The target is a PAS domain-containing protein from Sorangium cellulosum: MGTKDRVEDWHDVLDNASLGVHLVDANGKILWANKLELELLGYTREEYINRHVADFHVDKDVIDQILCSLAGTSKLASYPARLRAKDGSMKHVLINSSVFKRDGQFVHSRCFTSFISETVYEQLKSEMLRGRRAG

The starting antibody Fv, numbered sequentially along each chain: VH: QVQLQQSGPELVRPGVSVKISCKGSGYTFADHLMHWVKQSHAESLEWIGVIAPLLGATNYNQKFKDKATMTVDISSSTAYLELARLTSEDSAIYYCARLISTSYKKSYWGQGTLVTVSS VL: DIVMTQTPKFLLVSAGDKVTITCKASQSIDNRLTWYQQKPGQSPKLLIYYASKRHTGVPDRFTGSGYGTDFTFTISTVQAEDLAVYFCQQSYAFPYTFGGGTKVEIK

The two are predicted to dock like this:
């Protein structure tokens, strides 16, 4: 009783977070998104929820690798990506994700989206690719 | 043009390991998932798993998680499948493939690698 | 895992016959179903993706339909070169799973 009276509901906490948040089910469908993510991308909740997350990624191979990684390792840390806003503009982001499982079964991911500049995105992407292309 | 070229047939004794290669050309290897598929006979295809080359992340069919190990070498544009502790049940054709996904509308298959496990 | 139940396992037909193959998924996979043809000694070849879309260069006699759990693949007028094993595969969720295959033989 006392603890419940001292903290707001977790939906309200996430909805007022200072970075984007969305949940993606095992089939790649967006189950929920916080207010900030919707506002920064310019979608209504009805336009965004229950859509496949890949629909909003500019680079389809990047989202394929993200989904593969979350299914296997249960975590994704600071991965650069590009999202398409409703107005057609491209938003550069860093994605941090974890997985919620119930009884060992994947239920959904939790994706935290930090909006970054194009310059920061290009630098991080270049560094990531340079580290992988050594040969 | 996209091409997946696999290593040649393997004839091996039970209990050893084998490592199959799959060299991708005609595309940026690091950008695309690589899948592995087992064909035990003409009417039996089983998905082994997938590897994301850039992240090195893997997702295995649980049936194969203790049998198969997928790796990549981006510098040589080559994916590998290692099969451990072989038995006669592992005798099959093994394919590497790029498969249709929710984001991906094309399919490319290697020519297959026959693995025969004999006493 | 999503189980794909493919029927029949075997068809012996005459040239010109209609071939119908079905796949049933153990849960909804929306339209995320792929049909492959595998001729003897060859790798699988993509025919139909997203349940109903023909891959480039695939003849009009090959069609697919369905949504959710029940899917159908049809060869409207089978030809001698259609001798193959046909597979369905769901790409809705990992692990990807295949149907048990249908061997089509021509008299």
């Amino acid at each position: 009783m006392g603890t419940k009276d001292r903290v707001e509901d977790w939906h309200d906490v996430l909805d007022n977070a200072s970075l984007g948040v969305h949940l993606v089910d095992a089939n790649g469908k967006i189950l929920w998104a916080n207010k900030l993510e919707l506002e920064l991308l310019g979608y209504t909740r009805e336009e965004y929820i229950n859509r496949h997350v890949a629909d909003f990624h500019v680079d389809k191979d990047v989202i394929d690798q993200i989904l593969c990684s979350l299914a296997g390792t249960s975590k994704l840390a600071s991965y650069p990506a590009r999202l398409r806003a409703k107005d057609g503009s491209m938003k550069h982001v860093l994605i941090n994700s974890s997985v919620f499982k119930r009884d060992g079964q994947f239920v959904h991911s939790r994706c935290f989206t930090s909006f970054i500049s194009e310059t920061v995105y290009e630098q991080l992407k270049s560094e990531m690719l340079r580290g992988r292309r050594a040969g | 043009q996209v091409q997946l070229q696999q290593s040649g047939p393997e004839l091996v004794r039970p209990g050893v390991s084998v490592k199959i290669s799959c060299k991708g050309s005609g595309y940026t290897f690091a950008d695309h998932l690589m899948h592995w598929v087992k064909q035990s006979h003409a009417e039996s295809l089983e998905w082994i798993g997938v590897i994301a080359p850039l992240l090195g992340a893997t997702n295995y069919n649980q049936k194969f998680k203790d049998k198969a190990t997928m790796t990549v070498d981006i510098s040589s544009s080559t994916a590998y499948l290692e099969l451990a502790r072989l038995t006669s049940e592992d005798s099959a054709i093994y394919y590497c493939a790029r498969l249709i996904s929710t984001s991906y509308k094309k399919s490319y298959w290697g020519q297959g690698t026959l693995v025969t496990v004999s006493s | 895992d999503i189980v794909m139940t493919q029927t029949p396992k075997f068809l012996l037909v005459s040239a010109g016959d209609k071939v119908t193959i079905t796949c049933k998924a153990s849960q909804s996979i929306d339209n995320r179903l792929t049909w492959y043809q595998q001729k003897p000694g060859q790798s699988p070849k993509l025919l139909i993706y997203y349940a109903s879309k023909r891959h480039t260069g695939v003849p009009d006699r090959f069609t697919g339909s369905g949504y959710g759990t029940d899917f159908t693949f049809t060869i409207s007028t089978v030809q001698a070169e259609d001798l193959a094993v046909y597979f369905c595969q769901q790409s809705y969720a990992f692990p990807y799973t295949f149907g048990g295959g249908t061997k089509v033989e021509i008299k």

All structures and binding outcomes described here are computed, not measured.

## Step 1: CDR-H2 and CDR-L3

Heavy-chain Leu54→Ala / light-chain Tyr92→Leu outperforms the starting design in silico. The smaller Ala54 gives up contact with the target's Met128 and Leu129 but still touches Arg132, although backbone hydrogen bonds to that arginine disappear. Leu92 meets target Asn27 as the tyrosine did, and heavy-chain Ser103 gains a hydrogen bond to the target's Lys60 backbone. Neither substitution can take sole credit, and the pair becomes the baseline.

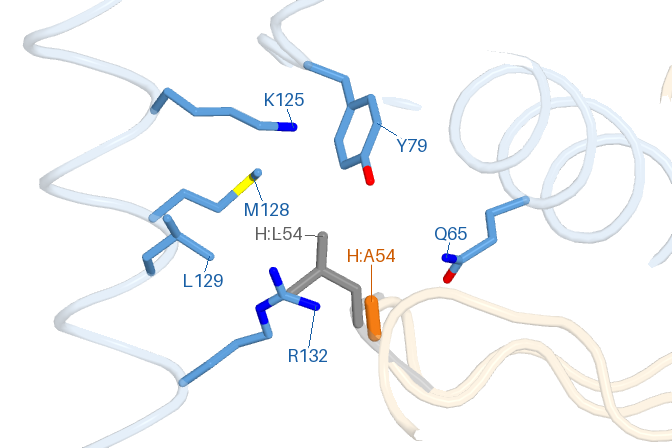
Heavy-chain Leu54→Ala near target Gln65, Met128, Leu129 and Arg132, with the old side chain gray, the new one orange and target residues blue. Dashes in these pictures mark polar contacts in a single prediction; the text follows the consensus of the predictions, so the two can differ.

## Step 2: Histidine in CDR-H1

Heavy-chain Leu33→His is expected to reduce affinity sharply, and the variant cannot be placed reliably on the target. Leu33 lies against the target's helix at Asp64, Gln65 and Cys68. A flat, polar ring probably fits that surface poorly.

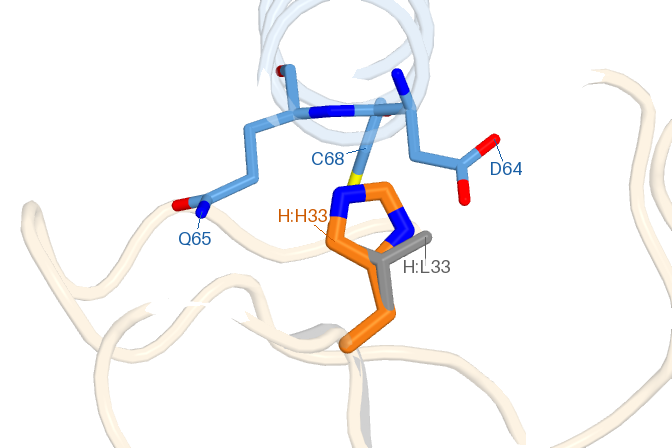
Heavy-chain Leu33→His beside target Asp64, Gln65 and Cys68, with the variant overlaid on the earlier design's pose.

## Step 3: Hydrophobic swaps in both chains

Heavy-chain Asp31→Leu / light-chain Leu92→Phe / light-chain Phe94→Leu underperforms badly in silico, again with no dependable binding pose. In the baseline, Asp31 bonds to target Gln65 through its backbone, Leu92 touches Asn27, and Phe94 covers Cys68. Losing the charge or the aromatic cover could matter, but the effects cannot be separated.

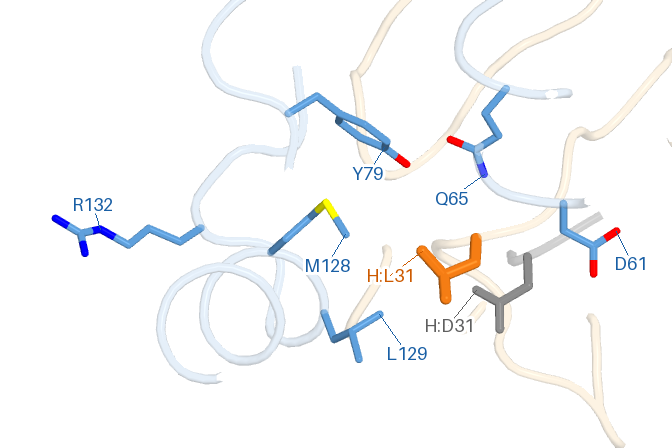
Heavy-chain Asp31→Leu near target Asp61, Gln65 and Arg132.

## Step 4: Aspartate in CDR-H2

With heavy-chain Ala57→Asp / light-chain Leu92→Tyr, predicted affinity falls. Asp57 adds a hydrogen bond to target Ser69 and reaches Thr73, while the restored tyrosine touches Lys29 as well as Asn27. Heavy-chain Ala54, however, loses target Arg132. The new contacts may not repay the cost of pulling water away from a carboxylate.

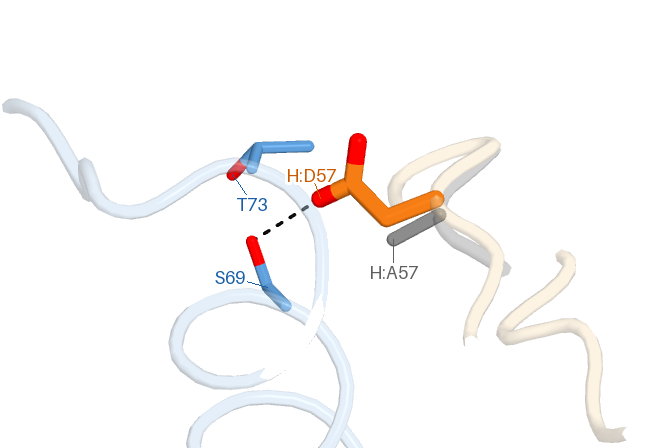
Heavy-chain Ala57→Asp beside target Ser69 and Thr73.

## Step 5: Charges near Cys68

Heavy-chain Leu33→Arg / light-chain Phe94→Glu falls far below the baseline in silico and yields no trustworthy pose. Both original side chains rest against target Cys68. Charged replacements probably suit this largely nonpolar spot poorly, even with the target's Asp64 nearby as a possible partner for arginine.

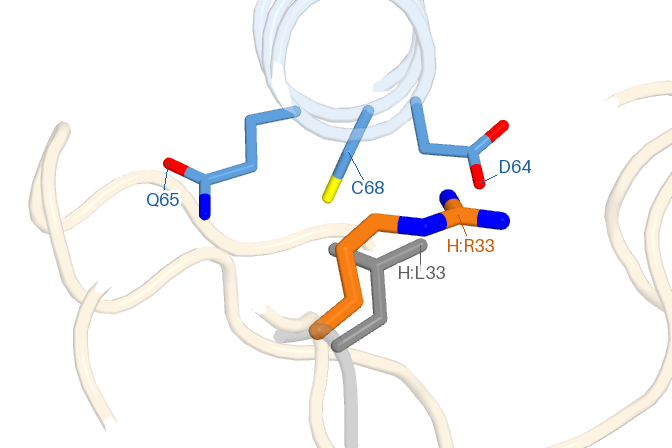
Heavy-chain Leu33→Arg near target Asp64, Gln65 and Cys68.

## Step 6: CDR-H3 and CDR-L3

Heavy-chain Ser101→Thr / heavy-chain Thr102→Val / light-chain Leu92→Phe leaves predicted affinity about the same. Thr101 keeps a hydroxyl and its hydrogen bond to target Asp64, Val102 still meets His52, and Phe92 still meets Asn27. Light-chain Phe94 also reaches target Ala71, but the key interactions change little and the baseline stays.

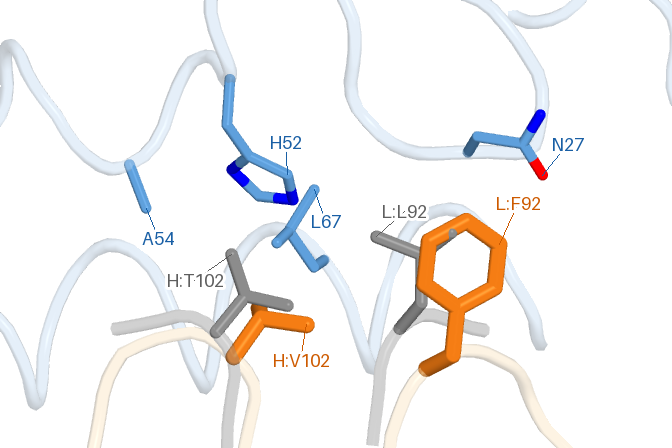
Heavy-chain Thr102→Val and light-chain Leu92→Phe with target Asn27, His52, Ala54 and Leu67.

## Step 7: Isoleucine in CDR-H1

Heavy-chain Leu33→Ile is expected to enhance affinity. Isoleucine stays against target Asp64 and Gln65 but lets go of Cys68. Light-chain Phe94 gains target Ala71, while heavy-chain Ser103 loses its hydrogen bond to Lys60. Branching closer to the backbone may seat the helix better while preserving the nonpolar character that histidine and arginine lack. This variant is the new baseline.

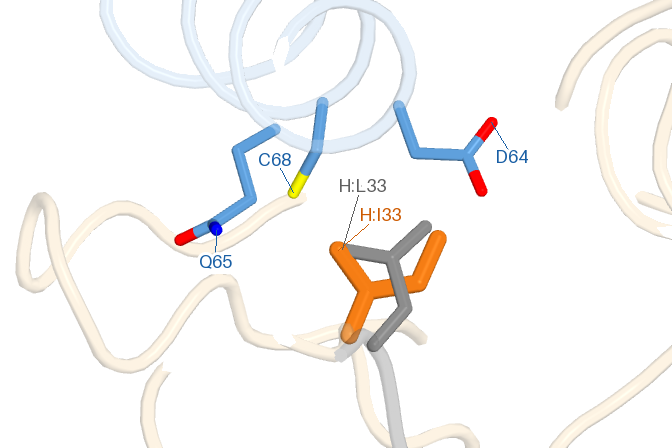
Heavy-chain Leu33→Ile beside target Asp64, Gln65 and Cys68.

## Step 8: Valine in CDR-H2

Heavy-chain Pro53→Val underperforms in silico. Either residue only grazes target Gln65, but nearby heavy-chain Leu55 loses its contact with target Leu76. Proline restricts the backbone, so its contribution may lie in shaping the loop.

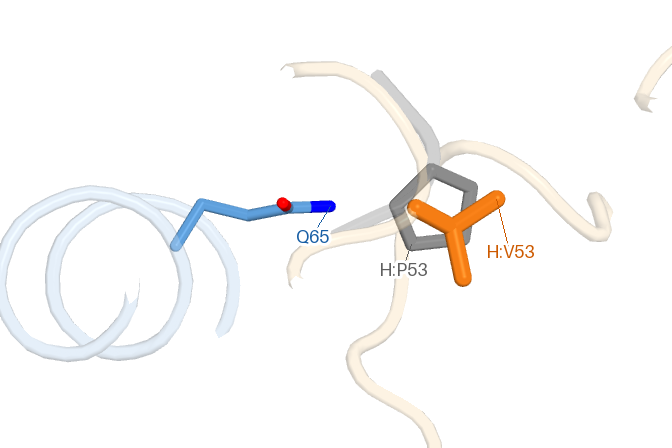
Heavy-chain Pro53→Val near target Gln65.

## Step 9: CDR-H2 and CDR-L2

Predicted affinity also drops with heavy-chain Pro53→Val / light-chain His55→Ser. Light-chain position 55 has no lasting contact with the target before or after, and Val53 still only skims Gln65. This time heavy-chain Ile33 loses target Asp64. The distant serine does not make up for the proline substitution.

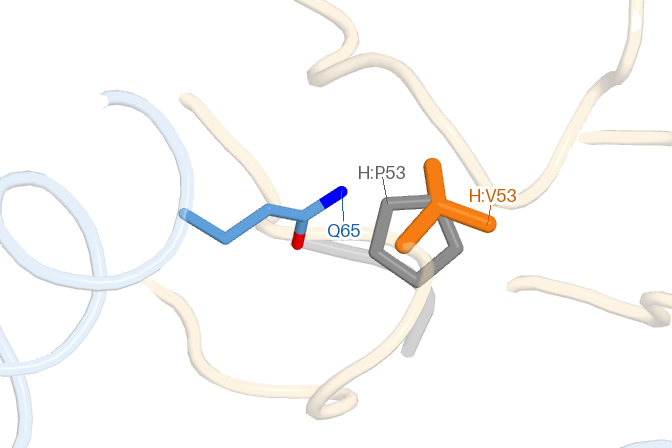
Heavy-chain Pro53→Val beside target Gln65.

## Step 10: Adding tyrosine in CDR-L1

Heavy-chain Pro53→Val / heavy-chain Thr102→Val / light-chain Arg32→Tyr roughly matches the baseline in silico and is not kept. Val53 now forms a backbone hydrogen bond to target Gln65. Val102 stays against His52 without the hydrogen bond that threonine makes in this baseline, and light-chain position 32 remains out of steady contact. Heavy-chain Ser103 regains its bond to target Lys60 while Leu55 loses Leu76, so gains and losses may cancel.

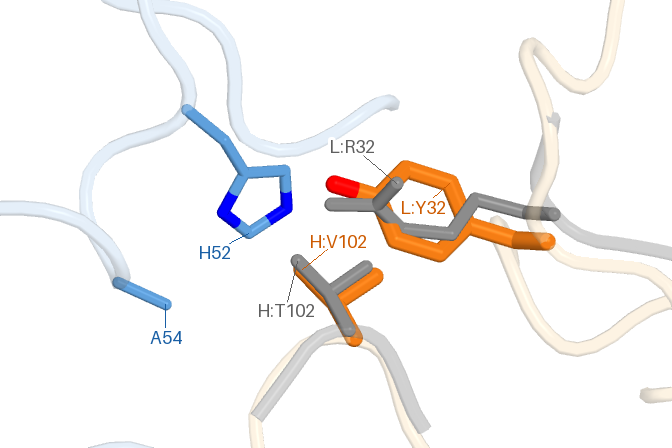
Heavy-chain Thr102→Val and light-chain Arg32→Tyr, with target His52 and Ala54.

## Step 11: Adding glutamate in CDR-L1

No clear change in affinity is predicted for heavy-chain Pro53→Val / heavy-chain Thr102→Val / light-chain Asn31→Glu, so the baseline holds. Val53 again bonds to target Gln65, Val102 touches His52, and light-chain position 31 makes no steady contact either way. Since both neutral Val53 variants share Val102, that residue may offset the loss of proline.

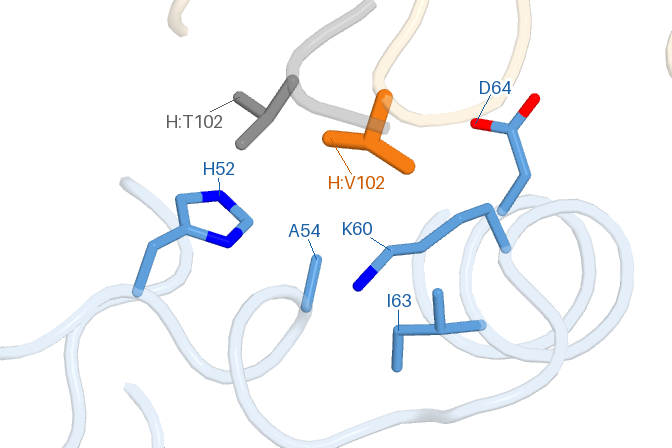
Heavy-chain Thr102→Val among target His52, Ala54, Lys60, Ile63 and Asp64.

## Step 12: Along CDR-H3

Heavy-chain Ile100→Val / Thr102→Val / Ser107→Asp outperforms the baseline in silico and replaces it. Only position 102 consistently touches the target, trading a hydrogen bond with His52 for purely nonpolar contact at a similar size. Positions 100 and 107 could act through loop shape or charge, but the contacts do not explain the gain.

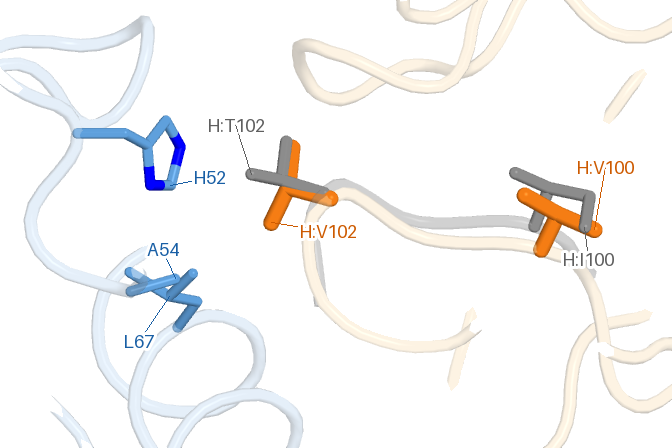
Heavy-chain Thr102→Val and Ile100→Val, with target His52, Ala54 and Leu67.

## Step 13: Histidine near Arg132

Heavy-chain Asp31→His is expected to reduce affinity. In this baseline, Asp31 forms a salt bridge with target Arg132 while sitting near the like-charged Asp61. Histidine keeps the backbone bond to Gln65 but removes both charge interactions, and heavy-chain Tyr104 picks up target Lys60. The salt bridge seems to be worth more than the repulsion costs.

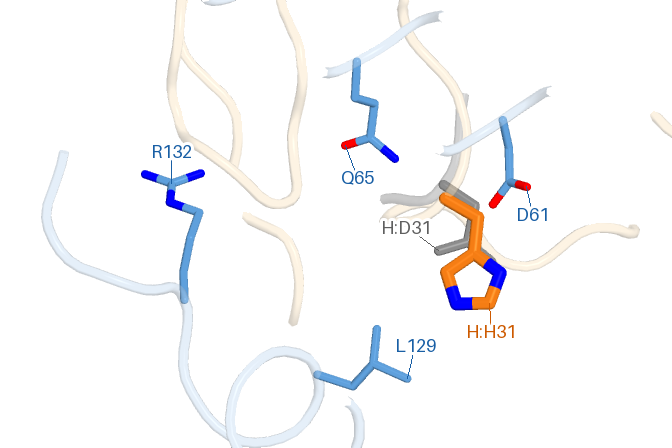
Heavy-chain Asp31→His near target Asp61, Gln65, Leu129 and Arg132.

## Step 14: The tip of CDR-H3

A large loss of predicted affinity follows heavy-chain Val102→Met / Ser103→Thr / Tyr104→Val. Met102 reaches beyond target His52 to Leu67. Thr103 keeps the Asp64 hydrogen bond, adds one to the Lys60 backbone, and spreads onto Ala54 and Ile63. Position 104 only brushes Asp64 in either form. These richer contacts do not explain the loss, which could reflect crowding or a loop that needs its tyrosine.

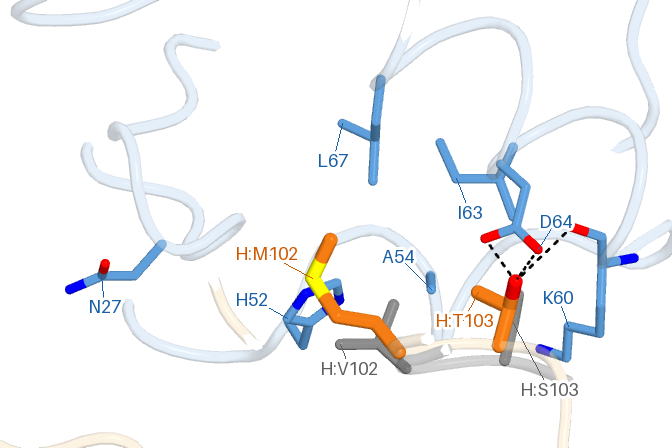
Heavy-chain Ser103→Thr and Val102→Met among target His52, Ala54, Lys60, Ile63, Asp64 and Leu67.

## Step 15: Revisiting original residues

Heavy-chain Ala54→Leu / Val102→Thr underperforms in silico. Leu54 recovers target Met128, Leu129 and the backbone bond to Arg132, and Thr102 recovers its hydrogen bond to His52. The result supports keeping alanine and valine as a pair, though it does not show which matters more.

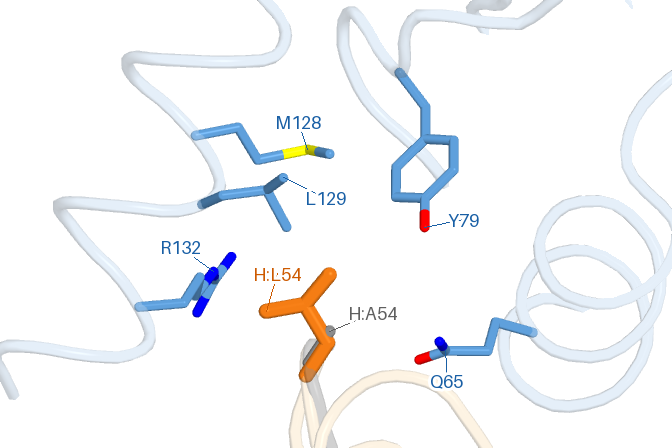
Heavy-chain Ala54→Leu near target Gln65, Tyr79, Met128, Leu129 and Arg132.

## Step 16: Glutamine in CDR-H2

Heavy-chain Pro53→Gln is expected to reduce affinity greatly. Like proline, glutamine hardly engages target Gln65. Heavy-chain Ala30 and Asn59 gain hydrogen bonds to target Gln65 and Ala71, respectively, but Leu55 loses Leu76. A large effect from so peripheral a side chain again suggests a role in loop shape.

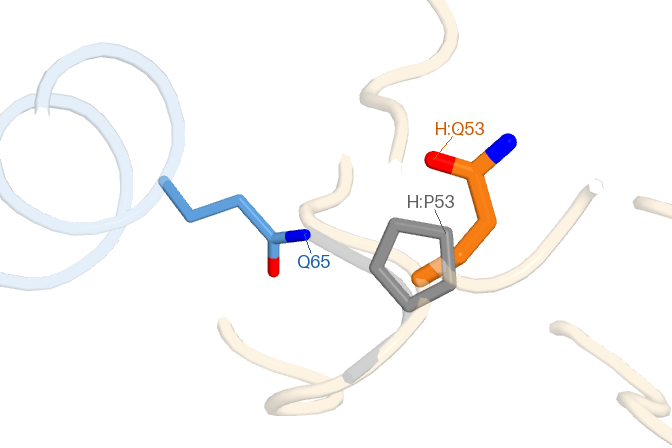
Heavy-chain Pro53→Gln near target Gln65.

## Step 17: CDR-H1 and CDR-H3

Heavy-chain Asp31→Asn / Val102→Leu underperforms by a wide margin in silico. Asn31 retains the backbone bond to target Gln65 but loses the Arg132 salt bridge, and heavy-chain Ala54 also parts from that arginine. Leu102 leaves target His52 for Ala54 and Asp64, and neighbouring Ser103 gains contact with Asp61. The missing charge and the shifted loop may both contribute.

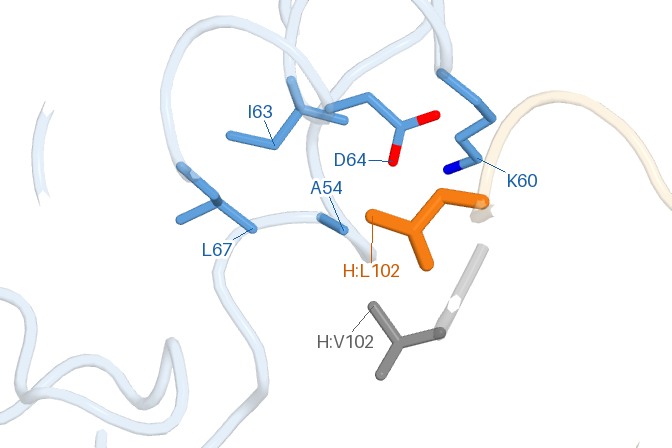
Heavy-chain Val102→Leu near target Ala54, Lys60, Ile63, Asp64 and Leu67, with the old binder overlaid on the new pose.

## What this target wants

The best design comes from step 12. It carries heavy-chain Leu33→Ile / Leu54→Ala / Ile100→Val / Thr102→Val / Ser107→Asp and light-chain Tyr92→Leu. It far outperforms the start in silico, although its modelled interface is only moderately certain.

Its sequence is: VH: QVQLQQSGPELVRPGVSVKISCKGSGYTFADHIMHWVKQSHAESLEWIGVIAPALGATNYNQKFKDKATMTVDISSSTAYLELARLTSEDSAIYYCARLVSVSYKKDYWGQGTLVTVSS VL: DIVMTQTPKFLLVSAGDKVTITCKASQSIDNRLTWYQQKPGQSPKLLIYYASKRHTGVPDRFTGSGYGTDFTFTISTVQAEDLAVYFCQQSLAFPYTFGGGTKVEIK

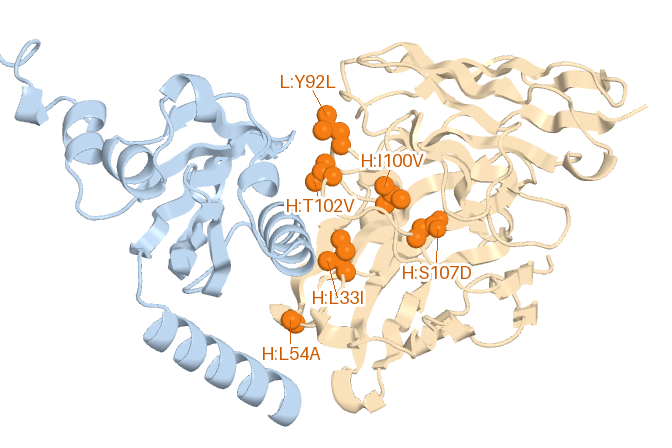
The final complex, with the target pale blue, the binder pale orange and side chains that differ from the start as orange spheres.

The predictions favor mostly nonpolar cover for the target's helix around Gln65 and Cys68. Heavy-chain Ile33, Val50, Ala52, Leu55 and Ala57 provide it along with light-chain Phe94, and isoleucine is the best residue tried at position 33.

Around that core, the favored design has an acid at heavy-chain 31 and a small side chain at 54, both facing target Arg132. It keeps small hydroxyl residues at heavy-chain 101 and 103 for Asp64, and a compact valine at 102 for His52. Light-chain Leu92 meets target Asn27, and light-chain Asp30 pairs with Lys29, though that salt bridge is never tested.

The predictions argue against polar or charged residues at heavy-chain 33, neutralizing Asp31, or replacing Pro53. Variants with longer side chains at heavy-chain 102 or without light-chain Phe94 also fare poorly, always alongside other substitutions. Extra contacts alone are a poor guide, since several variants gain them and still lose predicted affinity.